# A nanobody against a DUF1801 protein: the interface, mutation by mutation

The target was a DUF1801 domain-containing protein from Flavobacteriaceae, possibly one domain of a longer chain. Its site was largely helical, with adjoining loops and part of a strand, and mixed hydrophobic side chains with charged ones.

Target sequence: MKTIDGYIDEASEVTIPIISHLRVLIHKASPEITENIKWNSPSFELDGKIICSIMAFKKHVNFMFSHGKQFRDNPNLLVNIGEKFNMKGIKQITKISDLPDDKILIKYIQEAVRFSKGY

Starting nanobody: DVQLVESGGGLVHPGGSLRLSCAASGRESNFEAMGWFRQAPGKDREFVAAIKWYGGITYYADSVQGRFTISRDNDKNSVYLQMNSLKPEDTAVYYCAASYTLRGYSRVSGYKYWGRGTQVTVSS

All structures and binding effects described here were computed, not measured. Residues are numbered sequentially along each chain, without an antibody scheme. Each variant was built from, and compared with, the incumbent, meaning the best design up to that point.

## CDR3 and the helical face

The first variant, Y100H with T101K, was predicted to bind more weakly than the starting design. The binder's His100 kept tyrosine's contacts with target Ile16, Pro17 and Ser20, and Lys101 reached target Ile16 where threonine had only grazed Ile8. A backbone hydrogen bond to target Ser20 appeared at binder position 100 but vanished at Asn30. The smaller, more polar ring may have covered this patch less well, though the contacts showed no clear cause.

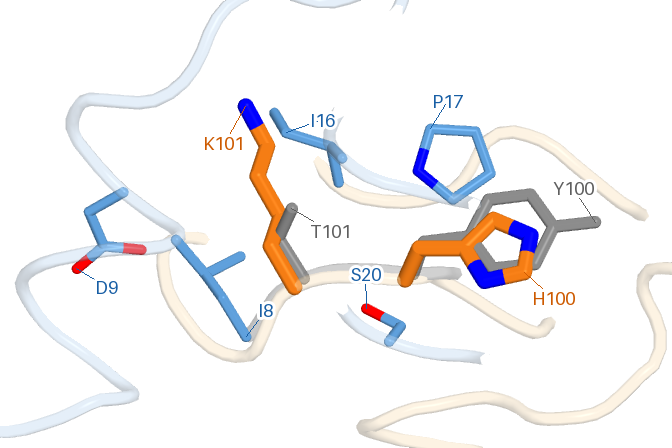
Y100H and T101K near target Ile16, Pro17 and Ser20, with old side chains gray, new ones orange and target residues blue. In every panel, a dashed line is a polar contact in that particular model; only those that persist from model to model count as bonds in the text.

## CDR1 and its anchoring contacts

R27H with E28W ranked far lower. The binder's Arg27 had hydrogen-bonded to the backbone of target Ile96, Leu99 and Pro100 and formed a salt bridge with Asp102, while binder Glu28 lay against Ile96. The variant could not be placed reliably. Histidine lacks arginine's reach and dependable charge, and tryptophan may have crowded the site.

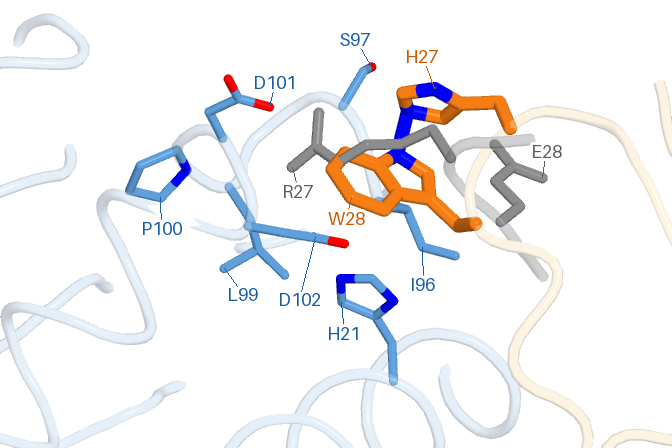
R27H and E28W beside target Ile96, Leu99, Pro100 and Asp102.

R27K with Y54F was predicted to be severely damaging. The binder's Lys27 paired with target Asp101 but reproduced none of arginine's contacts, suggesting that charge could not replace the branched hydrogen-bond donors of a guanidinium group. In CDR2, Phe54 still lay against target Arg23 and His27, gaining Val24 but losing Glu35.

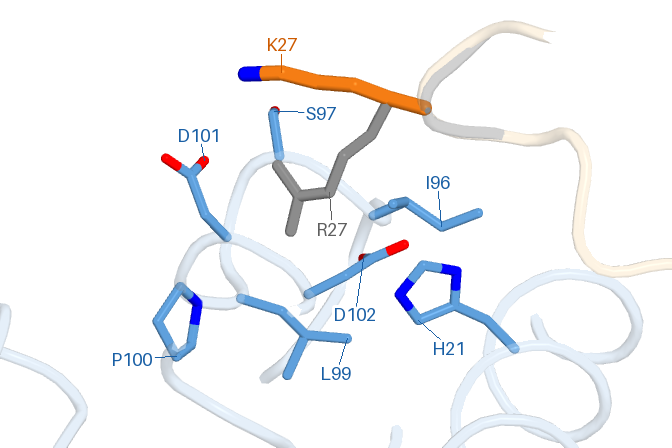
R27K near target Ile96, Asp101 and Asp102.

Combining F31R and E32Q gave much weaker predicted binding, with no dependable pose. The binder's Phe31 had only brushed target Ser20 and Val24, so it may have served mainly to shape CDR1. Binder Glu32 had formed a salt bridge with target Arg23, which neutral glutamine could not make.

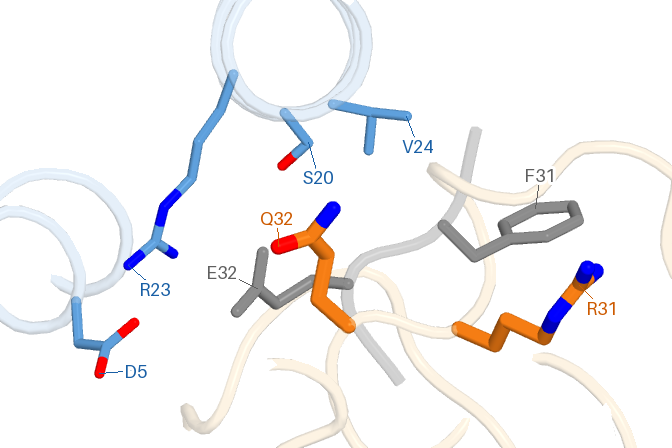
F31R and E32Q with target Asp5, Ser20, Arg23 and Val24.

R27I with F31D also ranked far lower, and its placement was uncertain. Isoleucine's side chain could supply neither the hydrogen bonds nor the salt bridge of binder Arg27, and aspartate put a charge where a hydrophobic ring had been.

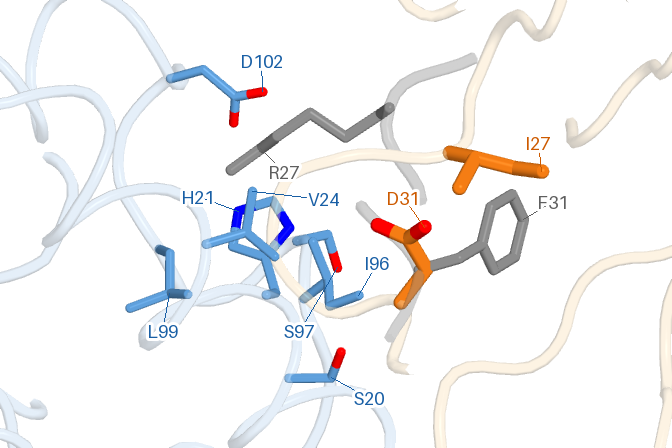
R27I and F31D, overlaid on the earlier design's pose, near target Val24, Ile96 and Asp102.

## The charged patch around target Asp5 and Glu13

K52R with T101R was predicted to be advantageous and became the incumbent. Like the lysine before it, binder Arg52 formed a salt bridge with target Asp5 while sitting close to the like-charged Arg23. Binder Arg101 made a new salt bridge with target Glu13, well beyond threonine's reach. That bridge plausibly outweighed the loss of binder Arg27's hydrogen bond to target Ile96, although neither mutation was tested alone.

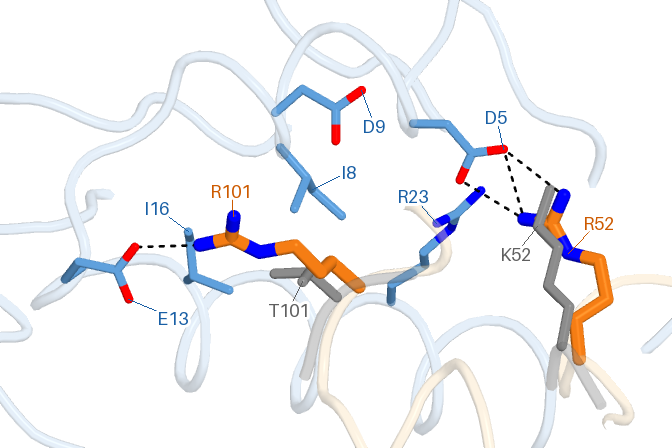
K52R and T101R with target Asp5, Asp9, Glu13 and Arg23.

Against this new incumbent, N30A with E32D was predicted to bind far more weakly. The binder's Ala30 still touched target His21 and Val24 but lacked asparagine's hydrogen bonds to Ser20 and His21. The shorter Asp32 lost the bridge to target Arg23 yet stayed near Asp5, apparently keeping the repulsion without the attraction. Binder Arg101 also left target Glu13 for Asp5.

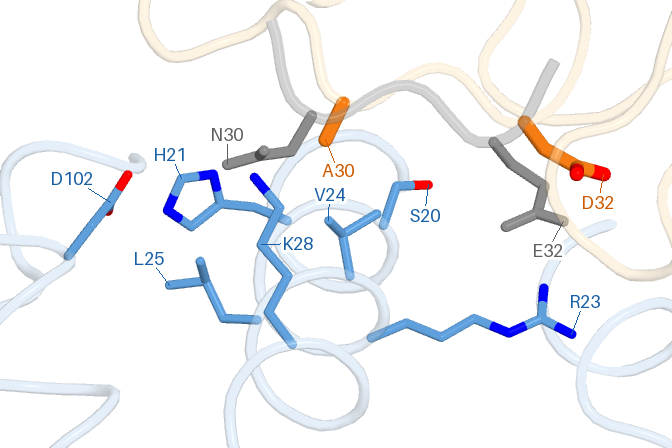
N30A and E32D near target Ser20, His21, Arg23 and Val24.

## The flanks and centre of the site

R27Y with R103K ranked much lower and yielded no trustworthy pose. Tyrosine removed the charge that binder Arg27 had offered target Asp102. On the opposite flank, binder Arg103 had rested against target Asp9 in a salt bridge, which lysine could in principle have kept. Position 27 therefore seemed the likelier cause.

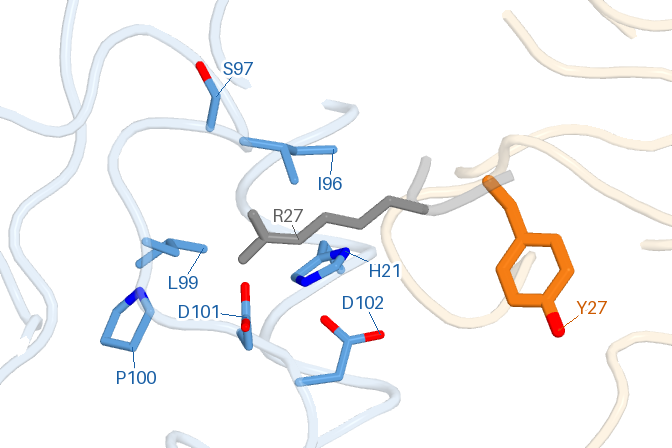
R27Y, overlaid on the earlier design's pose, beside target Ile96, Pro100 and Asp102.

For N30Q with Y54Q, the predicted damage was severe and the binding geometry unresolved. Glutamine would carry the amide of binder Asn30 one carbon farther out, perhaps spoiling its hydrogen bond to target His21. At binder position 54, it removed a ring that had rested against target His27 and Glu35.

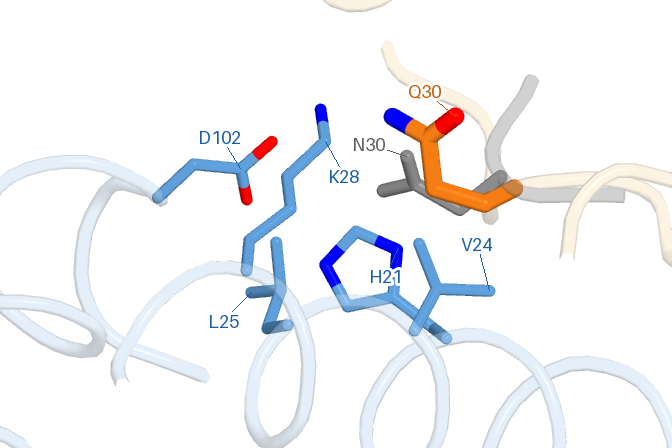
N30Q near target His21, Val24 and Lys28.

## CDR2 and the surface around target Arg23

Y54F with L102V ranked lower. The binder's Phe54 retained tyrosine's contacts with target His27 and Glu35, and Val102 settled against target Asp5, which leucine had hardly touched. These contacts did not explain the decline. Losing the hydroxyl in polar surroundings, or pressing a nonpolar group against a carboxylate, may have contributed.

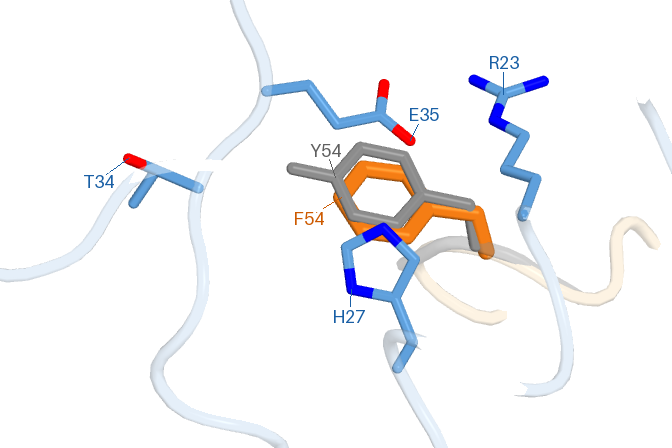
Y54F with target Arg23, His27 and Glu35.

E32G with R52Y was predicted to bind more tightly, and this pair was carried forward alongside Arg101. Both original binder residues had faced a mixed environment: Glu32 paired with target Arg23 but lay near Asp5, while Arg52 did the reverse. Gly32 merely skimmed target Ser20, whereas Tyr52 packed against Asp5 and hydrogen-bonded to both Asp5 and Arg23. Binder Tyr54 also traded target Glu35 for Arg23 and Val24.

The pair thus gave up two salt bridges but removed two like-charge encounters. A neutral hydroxyl can both donate and accept hydrogen bonds, which probably suited a spot where opposite charges sat side by side.

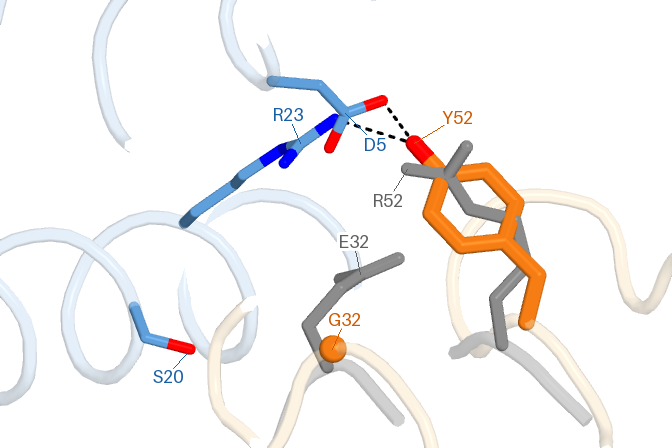
E32G and R52Y with target Asp5, Ser20 and Arg23.

Y54H with Y100L ranked far below the updated incumbent and had no reliable placement. Binder Tyr54 had covered target Arg23, Val24 and His27, and binder Tyr100 had covered target Ile16, Pro17 and Ser20. Both replacements were smaller and may have left these surfaces poorly packed.

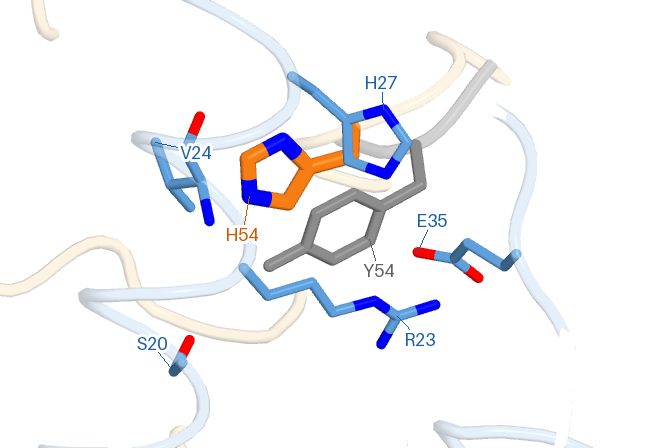
Y54H, overlaid on the earlier design's pose, near target Arg23, Val24 and His27.

## Arginines and aromatic rings across the loops

R27Y with Y54P was predicted to be highly damaging, leaving the pose in doubt. In this incumbent, binder Arg27 contacted target His21, Ile96, Pro100 and Asp102, a network that neutral tyrosine was unlikely to reproduce. Proline removed the aromatic ring at binder position 54 and may also have distorted CDR2.

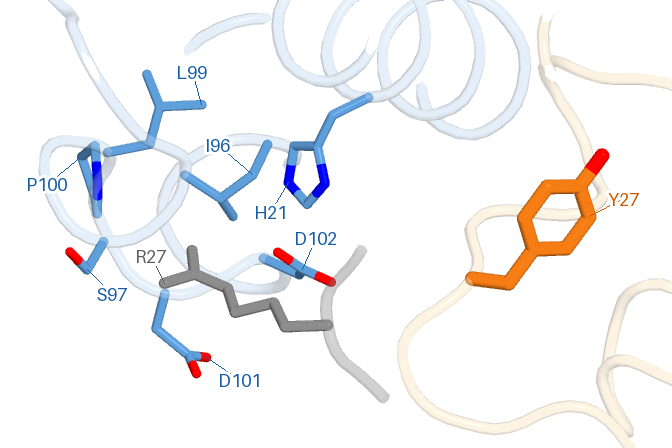
R27Y, overlaid on the earlier design's pose, near target His21, Ile96 and Asp102.

Much weaker binding was predicted for R27K with R103Y, again without a credible pose. Lysine offered fewer hydrogen-bonding options than binder Arg27, and tyrosine removed the positive charge that binder Arg103 had held against target Asp9.

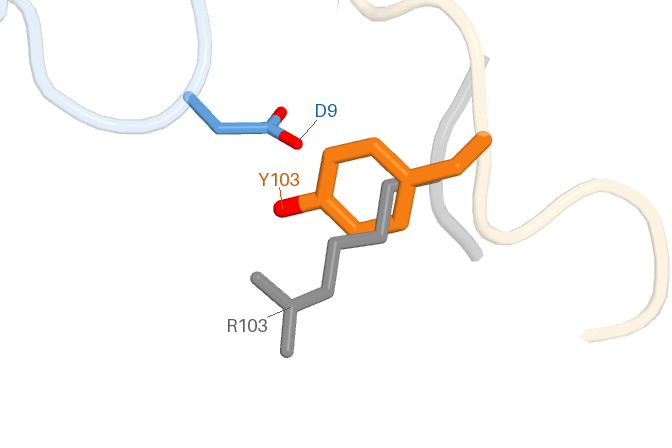
R103Y, overlaid on the earlier design's pose, beside target Asp9.

Y52R with Y54R ranked far lower. Binder Arg52 found no stable partner, forfeiting tyrosine's hydrogen bonds to target Asp5 and Arg23. Binder Arg54 gained a salt bridge with target Glu35 and a hydrogen bond to His27, but left Val24 and pressed against the like-charged Arg23. Binder Asn30 also lost its bond to target Ser20. Arginine at binder position 52 had bridged to target Asp5 while Glu32 was present, so its usefulness probably depended on its neighbours.

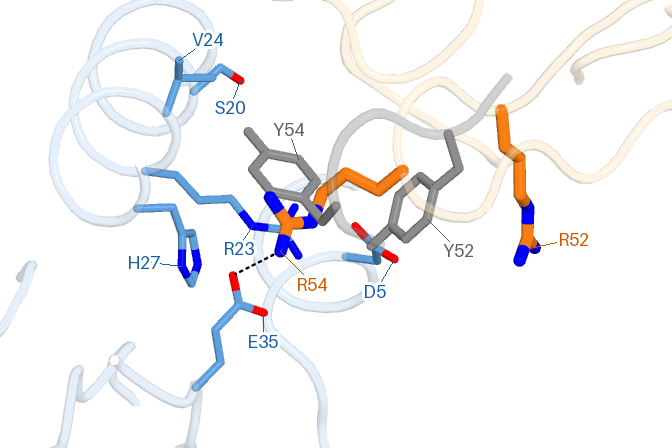
Y52R and Y54R with target Asp5, Arg23, His27 and Glu35.

## CDR1 and CDR2 along the helix bearing target Val24

E28D with N30Y was predicted to be tolerated, ranking about level with the incumbent, which stayed in place. The shorter binder Asp28 drew back from target Ile96. Binder Tyr30 lost asparagine's hydrogen bond to target His21 but kept the backbone bond to Ser20 and the packing on His21 and Val24. It also reached target Leu25 and hydrogen-bonded to Asp102, so gains and losses may have cancelled.

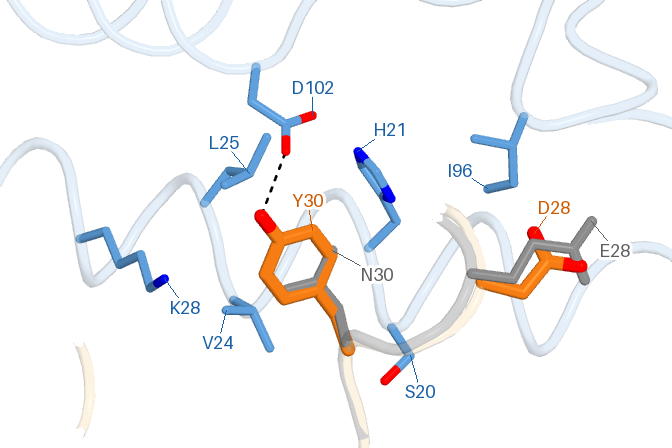
E28D and N30Y near target His21, Leu25, Ile96 and Asp102.

R27Q with Y54Q fell far down the ranking and could not be positioned with confidence. Glutamine could hydrogen-bond, but it offered neither binder Arg27's charge for target Asp102 nor binder Tyr54's broad ring for target Val24 and His27.

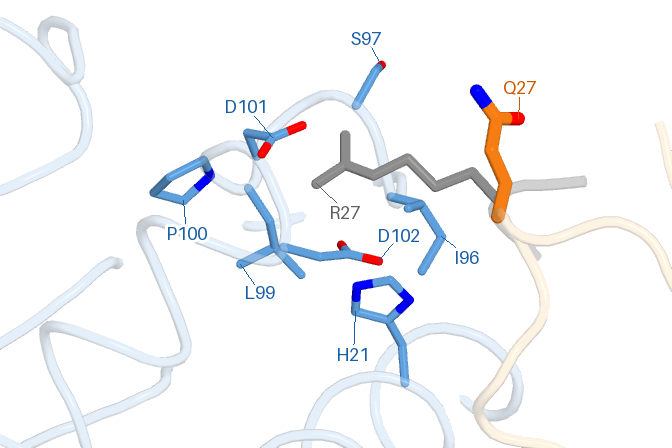
R27Q, overlaid on the earlier design's pose, near target Ile96, Pro100 and Asp102.

F31H with Y54Q was predicted to bind far more weakly, and its pose was likewise uncertain. Histidine kept a ring at binder position 31, where phenylalanine had scarcely met target Ser20 and Val24, but made it more polar. The accompanying loss of binder Tyr54's packing could have been enough to explain the result.

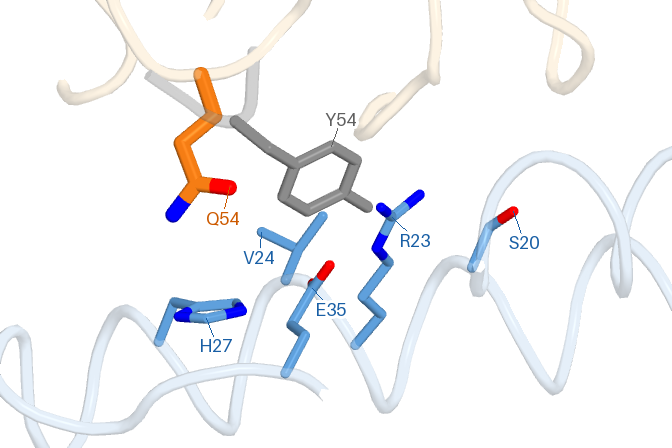
Y54Q with target Arg23, Val24 and His27.

## What this target wants from a binder

The best design carried E32G, K52Y (by way of arginine) and T101R. It ranked far higher than the start, with a confidently predicted interface.

Final nanobody: DVQLVESGGGLVHPGGSLRLSCAASGRESNFGAMGWFRQAPGKDREFVAAIYWYGGITYYADSVQGRFTISRDNDKNSVYLQMNSLKPEDTAVYYCAASYRLRGYSRVSGYKYWGRGTQVTVSS

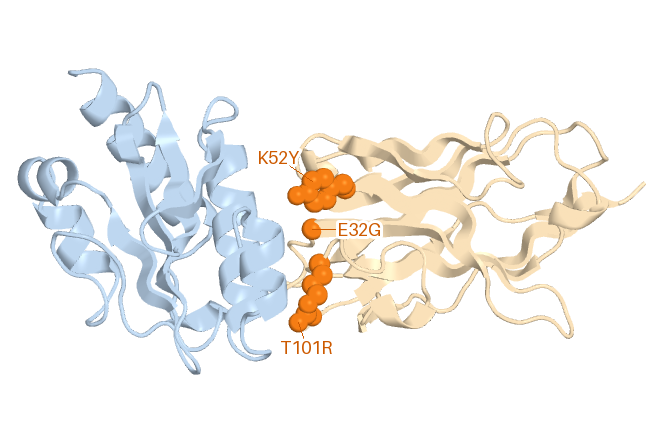
The final complex, with the target pale blue, the binder pale orange and side chains that differ from the start as orange spheres.

The predictions favored arginines on both flanks. Binder Arg27 tied into the backbone of target Pro100 and the charge of Asp102, and every variant replacing it ranked far lower. In CDR3, binder Arg101 formed salt bridges with target Asp9 and Glu13, and binder Arg103 rested against Asp9.

Between the flanks, they favored aromatic binder residues: Tyr100 over target Ile16, Pro17 and Ser20, and Tyr54 over target Arg23, Val24 and His27. Binder Trp53 also covered Val24 but was never varied. Binder position 30 appeared to need packing plus a well-placed hydrogen bond, supplied by asparagine or tyrosine. Beside target Asp5 and Arg23, neutral Tyr52 with Gly32 was preferred to a charged pair.

The predictions argued against replacing binder Arg27, even with lysine, altering Tyr54, Tyr100 or Phe31, or placing like charges beside target Asp5 and Arg23. Because every variant carried two mutations, these preferences remain inferences from pairs.